# Tuning an antibody Fv against a DUF4265 protein

The starting design is an antibody Fv of 229 residues, set against the strands and loops of a DUF4265 domain-containing protein from Actinomycetes. All structures and shifts in binding described here are computed predictions, not experimental observations.

Target sequence, possibly one domain of the protein: MTAESRDVPNALLQRLVGDRMYSVEFVLNDYVQLRFDGPPGGSPVTLNSYVWPTVDCGERVWHEADLGYADALRRLVPGTVGSTSEDTGAGIQIFLDTGSVTIHPKLEEVHVEIAEIMGFADGSWTVWRPAEGSFDDLA

Starting design: VH: QVQLVQSGAEVKKPGASVKVSCKASGYTFTDYYMHWVRQAPGQGLEWMGRIRIELNTKKYAPRLQDRVTMTRDTSTSTVYMELSSLRSEDTAVYYCARLAEGLPAYWGQGTTVTVSS VL: DVVMTQSPLSLPVTLGQPASISCKSSQSLVKSGGITMLNWFQQRPGQSPRRLIYEASNRDSGVPDRFSGSGSGTDFTLKISRVEAEDVGVYYCMQTVADVRTFGQGTRLEIK

Modelled complex:
Amino acid sequence: MTAESRDVPNALLQRLVGDRMYSVEFVLNDYVQLRFDGPPGGSPVTLNSYVWPTVDCGERVWHEADLGYADALRRLVPGTVGSTSEDTGAGIQIFLDTGSVTIHPKLEEVHVEIAEIMGFADGSWTVWRPAEGSFDDLA
Amino acid sequence: QVQLVQSGAEVKKPGASVKVSCKASGYTFTDYYMHWVRQAPGQGLEWMGRIRIELNTKKYAPRLQDRVTMTRDTSTSTVYMELSSLRSEDTAVYYCARLAEGLPAYWGQGTTVTVSS
Amino acid sequence: DVVMTQSPLSLPVTLGQPASISCKSSQSLVKSGGITMLNWFQQRPGQSPRRLIYEASNRDSGVPDRFSGSGSGTDFTLKISRVEAEDVGVYYCMQTVADVRTFGQGTRLEIK
């Protein structure tokens, strides 16, 4: 068996694995900011969702218009990231031990960017836009 | 209101496959997981797997993983469970279930699958 | 897999008396947000199962208040304060802390 490097489709998002989602912030009742930390003393990583994410608390999916949506988001906190994924047609997914968050809008829900992640210690960041990369299906 | 209606009883020979359907009505089909649970005669409940309808993602019980396939058709609000390479110990009643917390749980009526030579 | 162990496996009870069913898990059922992922089901003879309790202690809609769930961590109890004839059946616990769900073996409640 030879060791070969393999492409990892969600390499930046996957850096959240093992971190704790410790905060969910409703900003101007217009978008959601999710905040993640690792060991004490590290800087938090921020994921802005400029569309309303879908929340799964383990048996049901909650959409923004559902009564109880904010409660569903609250029940995810604090949550430890077990895995992440990023696929065209499925969007961005963060799987916590407490449930999951999915960013997969319809095109008509997108007014600007879809999402943005920032705050990694090495300065890495990215922005998700319609008709690009993981959201190439939103043309 | 909410109903889960399963396909009818099946008799199969060892080595064959069976596909059981579960048609959902009375709720937003794509918003929920669907579970499959079976029960051999005189035995307890065995969780087989679940499908997250919207994303079409599946998780199966490890001891069935190589033989079970769960699918769904959102246009007919129907989930399917297919079990291949049937053995006599697969004789059971098979249930679909929607088990969302904070809402009533619903079970299908059960589908008897009999595997005999 | 998370192993769920019920006791007793057979529980004969006199009508009108309390009943208590134990369920123990091989690992904690508490998620990091503090929610306990333990369900209780009842299966009456010849019927589909019915959920009684979710998240260890919350009764499903339509479940009589004589049923109560308690416990945390790895030890859980379902209590019936006054057993009625319609309570005959098999009771199962199920964990949902892991993505692979698992049931206990079942406890058969009978009227003696």
């Amino acid at each position: 068996m030879t060791a070969e490097s393999r492409d990892v489709p969600n390499a930046l998002l996957q850096r959240l694995v093992g971190d704790r989602m410790y905060s969910v912030e409703f900003v101007l009742n217009d978008y959601v900011q999710l905040r993640f930390d690792g060991p004490p003393g590290g800087s938090p990583v921020t994921l802005n969702s400029y569309v309303w994410p879908t929340v799964d608390c383990g048996e049901r999916v909650w959409h923004e218009a559902d009564l109880g949506y904010a409660d569903a988001l609250r029940r995810l906190v604090p949550g430890t990231v077990g895995s992440t994924s990023e696929d065209t047609g499925a969007g961005i997914q963060i799987f916590l031990d407490t449930g999951s968050v999915t960013i997969h809008p319809k095109l008509e829900e997108v007014h600007v960017e879809i999402a943005e992640i920032m705050g990694f210690a090495d300065g890495s960041w990215t922005v998700w836009r319609p008709a690009e990369g993981s959201f190439d299906d939103l043309a | 209101q909410v109903q889960l209606v399963q396909s009818g009883a099946e008799v199969k020979k060892p080595g064959a496959s069976v596909k059981v359907s579960c048609k959902a009505s009375g709720y937003t089909f794509t918003d929920y997981y669907m579970h499959w649970v079976r029960q051999a005669p005189g035995q307890g409940l065995e969780w087989m797997g679940r499908i997250r309808i919207e994303l079409n993602t599946k998780k199966y019980a490890p001891r069935l993983q190589d033989r079970v396939t769960m699918t769904r058709d959102t246009s007919t609000s129907t989930v399917y469970m297919e079990l291949s390479s049937l053995r006599s110990e697969d004789t059971a009643v098979y249930y679909c279930a929607r088990l969302a917390e904070g809402l009533p749980a619903y079970w299908g009526q059960g589908t008897t699958v009999t595997v005999s030579s | 897999d998370v192993v769920m162990t019920q006791s007793p496996l057979s529980l004969p009870v006199t009508l009108g008396q309390p009943a208590s069913i134990s369920c123990k898990s091989s690992q904690s059922l508490v998620k990091s947000g503090g929610i306990t992922m333990l369900n209780w089901f009842q299966q009456r003879p010849g019927q589909s199962p019915r959920r009684l309790i979710y998240e260890a202690s919350n009764r499903d809609s339509g479940v009589p208040d004589r049923f109560s769930g308690s416990g945390s961590g790895t030890d859980f109890t379902l209590k019936i304060s006054r057993v009625e004839a319609e309570d005959v059946g098999v009771y199962y616990c199920m964990q949902t802390v892991a993505d692979v769900r698992t049931f206990g073996q079942g406890t058969r409640l009978e009227i003696k």

Numbering runs sequentially along each chain and follows no antibody scheme. Binder residues are labelled VH or VL, and numbered residues without a chain label belong to the target.

VH lies along the target stretch from Asp56 to Val61. VH Tyr33 and VH Arg52 meet Asp56, VH His35 hydrogen-bonds to Glu59, and VH Tyr32 rests against Arg60. VL Arg101 forms a salt bridge with Glu59, while CDR-L1 covers a neighbouring patch that includes Arg75, Pro78, Asp97 and Thr98. Each candidate makes one change to the running best, which at first is this starting design.

## CDR-L1 at Asp97 and CDR-H3 at Glu59

The first candidate, VL S32V, replaces a serine that hydrogen-bonds to Asp97 and to the backbone of Pro78. It scores below the running best and is set aside. The model cannot place this variant reliably, so any explanation is tentative: valine lacks the hydroxyl, and its branched side chain also needs more room.

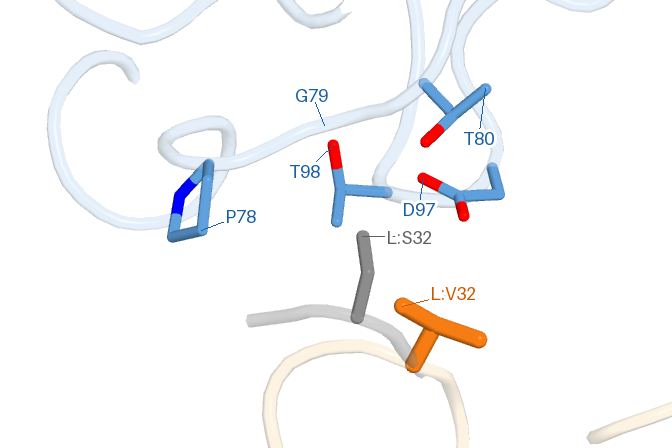
VL S32V near target Pro78 and Asp97, with the old side chain in gray, the new one in orange and target residues in blue. The close-ups each come from a single predicted structure, whose polar contacts are dashed; the text follows the consensus of the predictions, so the two can differ.

VH A100Q lengthens a CDR-H3 alanine that only grazes Glu59 and Arg60. The change is predicted to be very harmful, and alanine stays. There is no dependable structure to inspect, but a lightly contacting alanine may sit in a gap too narrow for glutamine.

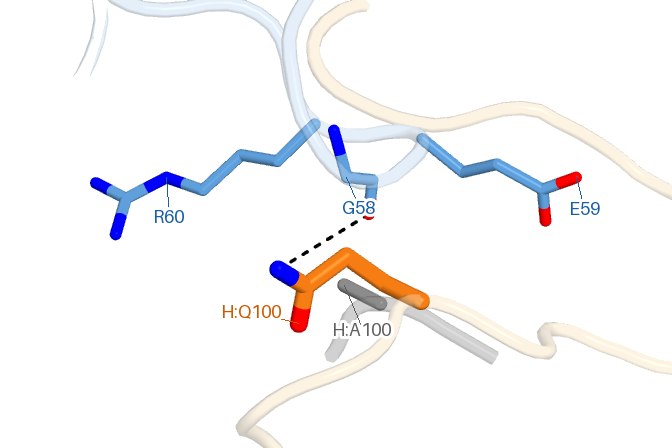
VH A100Q beside target Gly58, Glu59 and Arg60.

VL S32G removes the side chain of the serine that bonds to Pro78 and Asp97. This is predicted to be harmless, though without a gain the serine is kept. Glycine makes only faint contact with Pro78, Asp97 and Thr98. The serine's hydrogen bonds therefore seem dispensable, which suggests that valine's trouble is its bulk or branching.

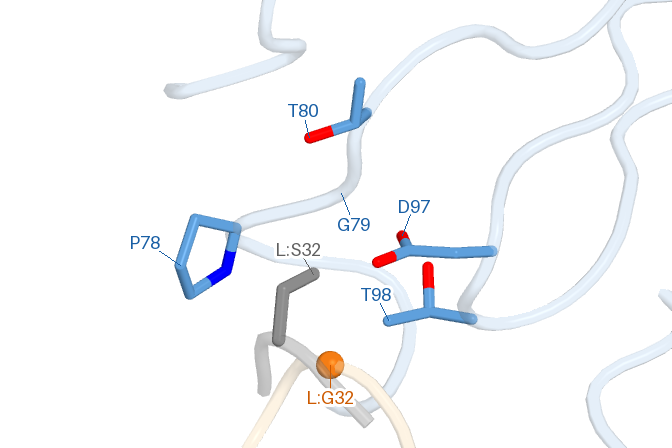
VL S32G with target Pro78, Asp97 and Thr98.

## Around target Asp56 and Arg75

In CDR-H2, VH R52Q replaces an arginine that lies against Asp56, forms a salt bridge with it and hydrogen-bonds to Ser100. The candidate scores above the starting design and becomes the running best. Glutamine holds Asp56 through a hydrogen bond. Giving up a salt bridge does not obviously explain a gain, but a smaller, neutral side chain may be easier to fit and cheaper to remove from water.

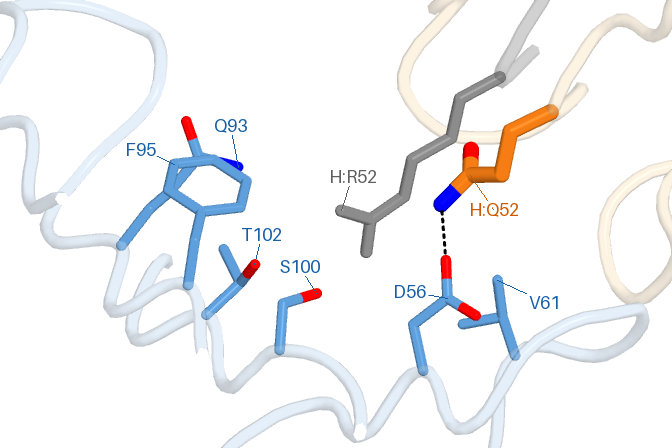
VH R52Q among target Asp56, Val61 and Ser100.

VL I35W puts a large aromatic ring in place of an isoleucine that, in the running best, just brushes Arg75. The candidate scores about level, and isoleucine remains. Tryptophan does lie more fully against Arg75, but the added contact brings no evident benefit.

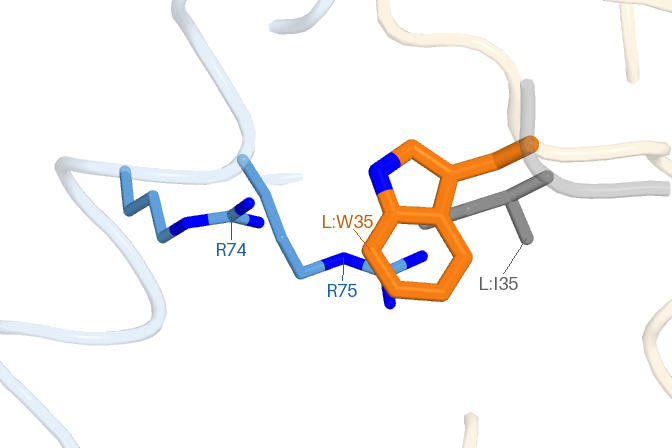
VL I35W next to target Arg74 and Arg75.

VH Y33R alters a well-connected CDR-H1 residue. The tyrosine hydrogen-bonds to Asp56, lies across Asp56, Gly58 and Glu59, and pairs its backbone with that of Glu59. The change is predicted to be harmful and is dropped. Arginine forms salt bridges with Asp56 and Glu59, and VH Glu101 gains one with Arg75, yet the backbone bond to Glu59 and the close fit over Asp56 and Gly58 disappear. The ring's shape probably matters more here than opposite charge.

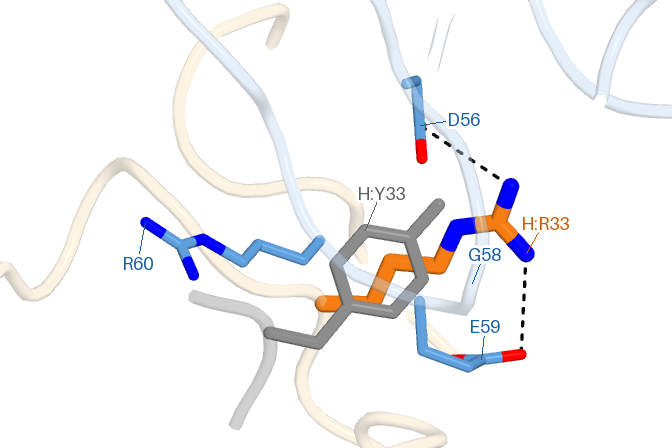
VH Y33R facing target Asp56, Gly58 and Glu59.

## CDR-H2 and CDR-H3 near Gln93, Glu59 and His63

VH L55R exchanges a CDR-H2 leucine that sits at the edge of contact with Gln93 and Thr102. It is predicted to be helpful, and the running best now carries VH R52Q+L55R. Arginine hydrogen-bonds to Gln93 and to the backbone of Ala90. Its length and polar tip likely let it engage groups to which leucine cannot bond.

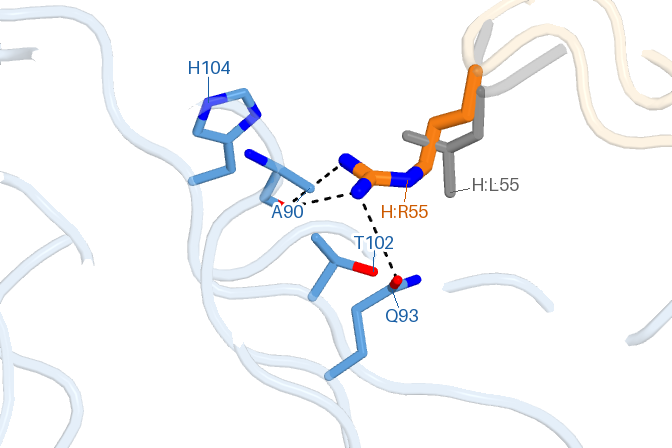
VH L55R with target Ala90, Gln93 and Thr102.

VH L99R makes the same substitution in CDR-H3, where the leucine scarcely reaches Glu59. This candidate scores below the running best, so leucine is retained. The arginine does form a salt bridge with Glu59, and the contacts alone do not explain the loss. Glu59 already has partners in VH His35 and VL Arg101, so another bulky cation may crowd the site.

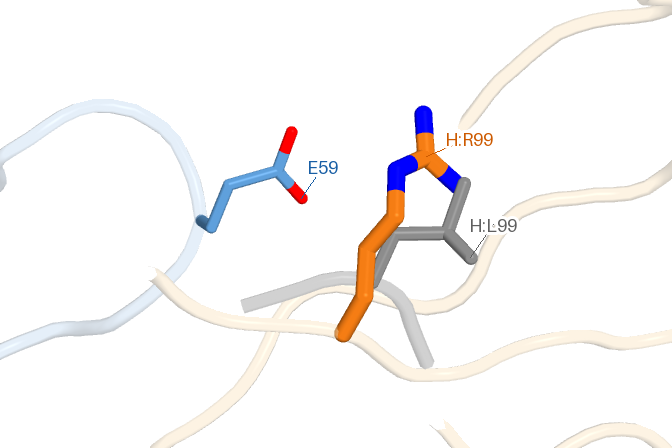
VH L99R beside target Glu59.

VH E54Q neutralizes a CDR-H2 glutamate that hydrogen-bonds to His63. The change is predicted to be harmful and is not carried forward. Glutamine merely skims Val61, and His63 bonds to VH Asp31 instead. VH Gln52 also loses its contact with Val61, and VH Arg55 its bond to Ala90, so the glutamate may help position the whole loop.

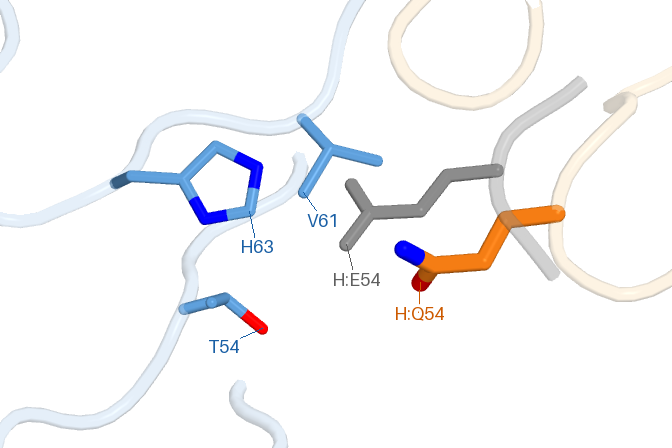
VH E54Q near target Val61 and His63.

## The Pro78 patch and the VH contacts at Asp56 and Gln93

VL G33L adds a hydrophobic side chain to a CDR-L1 glycine in slight contact with Pro78 and Thr98. It scores far below the running best and is discarded. Leucine leans on Arg75, while the backbone of VL Ser32 loses its bond to Asp97 and VL Arg101 loses its bond to the Gly58 backbone. A nonpolar group among polar backbone atoms may push VL out of position.

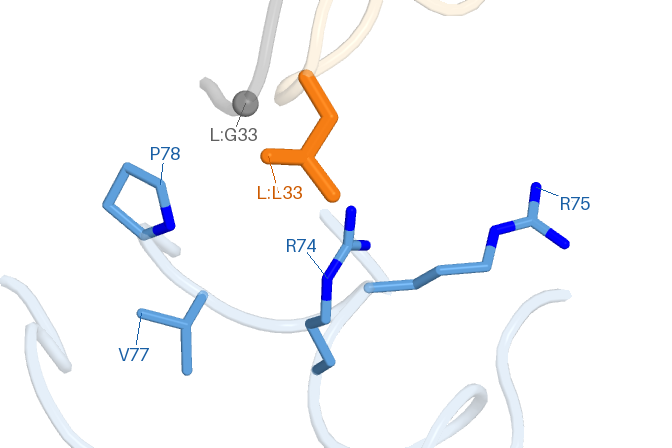
VL G33L with target Arg75, Val77 and Pro78.

VH Y33D puts an acid in place of the tyrosine that spans Asp56, Gly58 and Glu59. The change is predicted to be harmful, and tyrosine stays. Aspartate keeps the backbone bond and some contact with Glu59, but brings negative charge close to both Asp56 and Glu59. VH Arg55 also trades Ala90 for Thr54 and Asp56. Repulsion probably contributes, although the loss with either charge points to the missing ring as a shared cause.

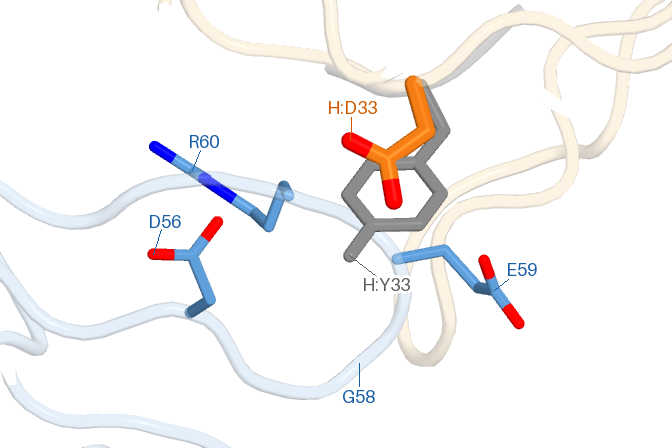
VH Y33D facing target Asp56, Gly58 and Glu59.

VH R55W swaps out the arginine that bonds to Ala90 and Gln93. The result scores below the running best, which keeps its arginine. Tryptophan settles against Thr102 and makes neither hydrogen bond. Together with the leucine comparison, this suggests that polar reach is worth more here than hydrophobic surface.

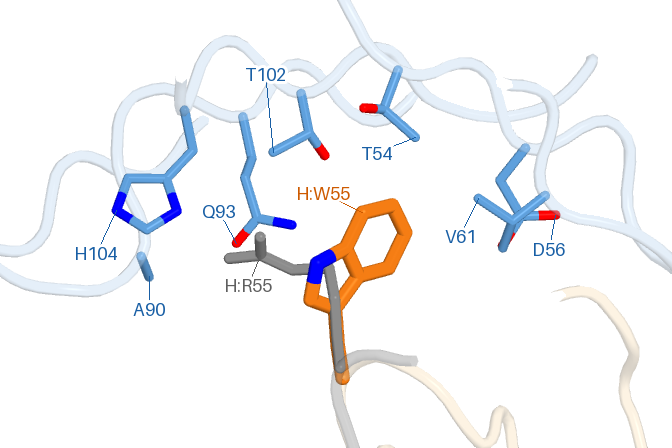
VH R55W among target Ala90, Gln93 and Thr102.

VL G33N gives a small amide to the glycine lying loosely by Pro78 and Thr98. The candidate scores above the running best and takes its place. Asparagine hydrogen-bonds to the Arg75 backbone, pairs its own backbone with that of Pro78 and nestles against Thr98. VH His35 also fits more closely against Glu59. Because asparagine and leucine are similar in size, their opposite outcomes likely reflect the amide's ability to bond with the target backbone.

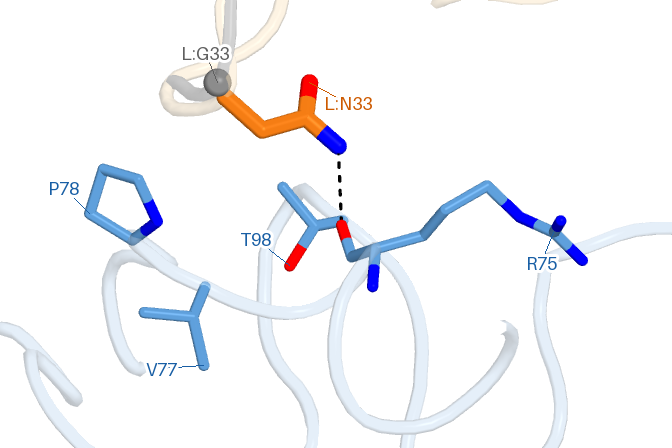
VL G33N with target Arg75, Pro78 and Thr98.

## Contacts with target Arg60, Asp97 and His63

VH Y32R replaces the CDR-H1 tyrosine that rests against Arg60. This change is predicted to be harmful and is left out. The new arginine still touches Arg60, but positive charges now sit side by side. An aromatic ring is a good partner for arginine, so the swap probably turns a favorable contact into a repulsive one.

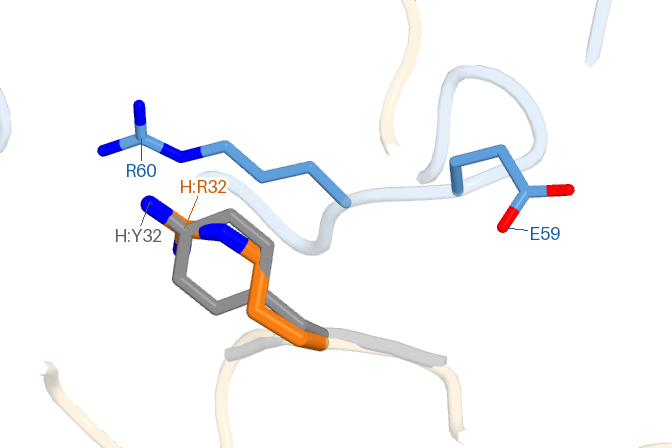
VH Y32R beside target Glu59 and Arg60.

VL K31T shortens a lysine that hydrogen-bonds to the Asp97 backbone and lies along Asp97 and Thr98. It is predicted to be harmless but no better, so lysine remains. Threonine keeps contact with Asp97 without the hydrogen bond, and VL Ile35 closes up against Arg75. Either the lysine's extra contacts contribute little or the new contact offsets their loss.

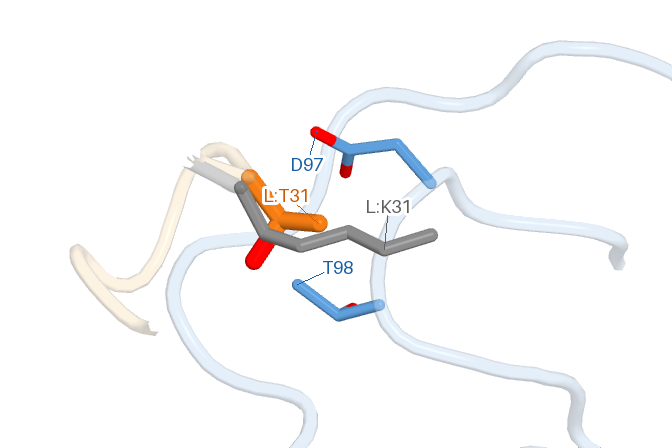
VL K31T next to target Asp97 and Thr98.

VH E54N puts a shorter, neutral amide in place of the glutamate bonded to His63. It scores below the running best, and glutamate is kept. As with glutamine, only a light touch on Val61 remains, His63 turns to VH Asp31, and VH Gln52 loses contact with Val61. VH Glu101 also eases away from Glu59. Since amides of both lengths fall short, the carboxylate itself appears to matter.

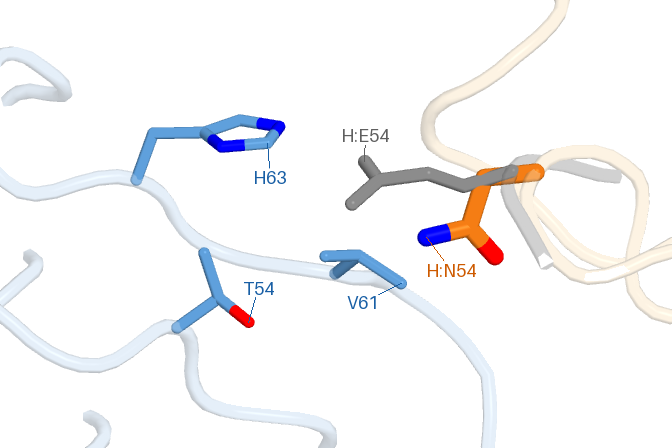
VH E54N near target Val61 and His63.

## The interface as a whole

The best design overall combines VH R52Q+L55R with VL G33N. It scores far above the starting design, and its interface is predicted with confidence.

Final design: VH: QVQLVQSGAEVKKPGASVKVSCKASGYTFTDYYMHWVRQAPGQGLEWMGRIQIERNTKKYAPRLQDRVTMTRDTSTSTVYMELSSLRSEDTAVYYCARLAEGLPAYWGQGTTVTVSS VL: DVVMTQSPLSLPVTLGQPASISCKSSQSLVKSNGITMLNWFQQRPGQSPRRLIYEASNRDSGVPDRFSGSGSGTDFTLKISRVEAEDVGVYYCMQTVADVRTFGQGTRLEIK

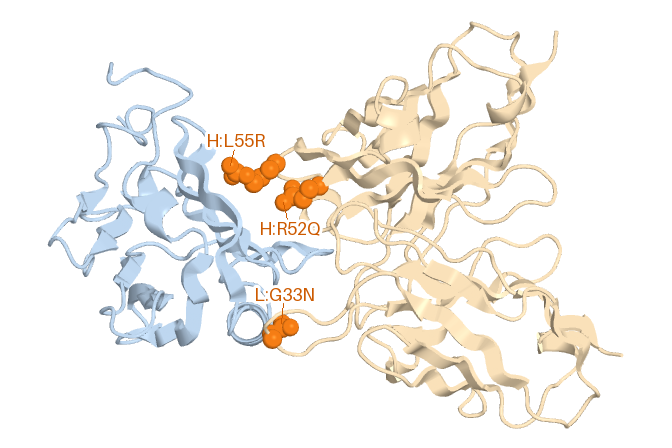
The whole final complex, with the target in pale blue, the binder in pale orange and the side chains that differ from the start as orange spheres.

Against this target, the predictions favor a binder that follows the stretch from Asp56 to His63 with well-fitted rings and hydrogen bonds. That means tyrosines at VH 32 and VH 33, a neutral glutamine at VH 52 for Asp56, and a glutamate at VH 54 for His63. VH His35 and VL Arg101 hold Glu59 in the model, though no candidate tests them.

On either side, the predictions favor polar groups that reach the target's backbone: a long arginine at VH 55 for Ala90 and a compact asparagine at VL 33 for Arg75. Small residues are preferred at VH 100 and VL 32, whereas VL 31 tolerates threonine and VL 35 tolerates tryptophan.

The changes to avoid most are leucine at VL 33 and glutamine at VH 100. The predictions also disfavor charged replacements for the CDR-H1 tyrosines, amides at VH 54 and hydrophobic residues at VH 55. Although Asp56 and Glu59 are acidic, arginine at VH 33, VH 52 or VH 99 scores below a neutral alternative even while forming a salt bridge, so opposite charge alone is a poor guide to predicted binding here.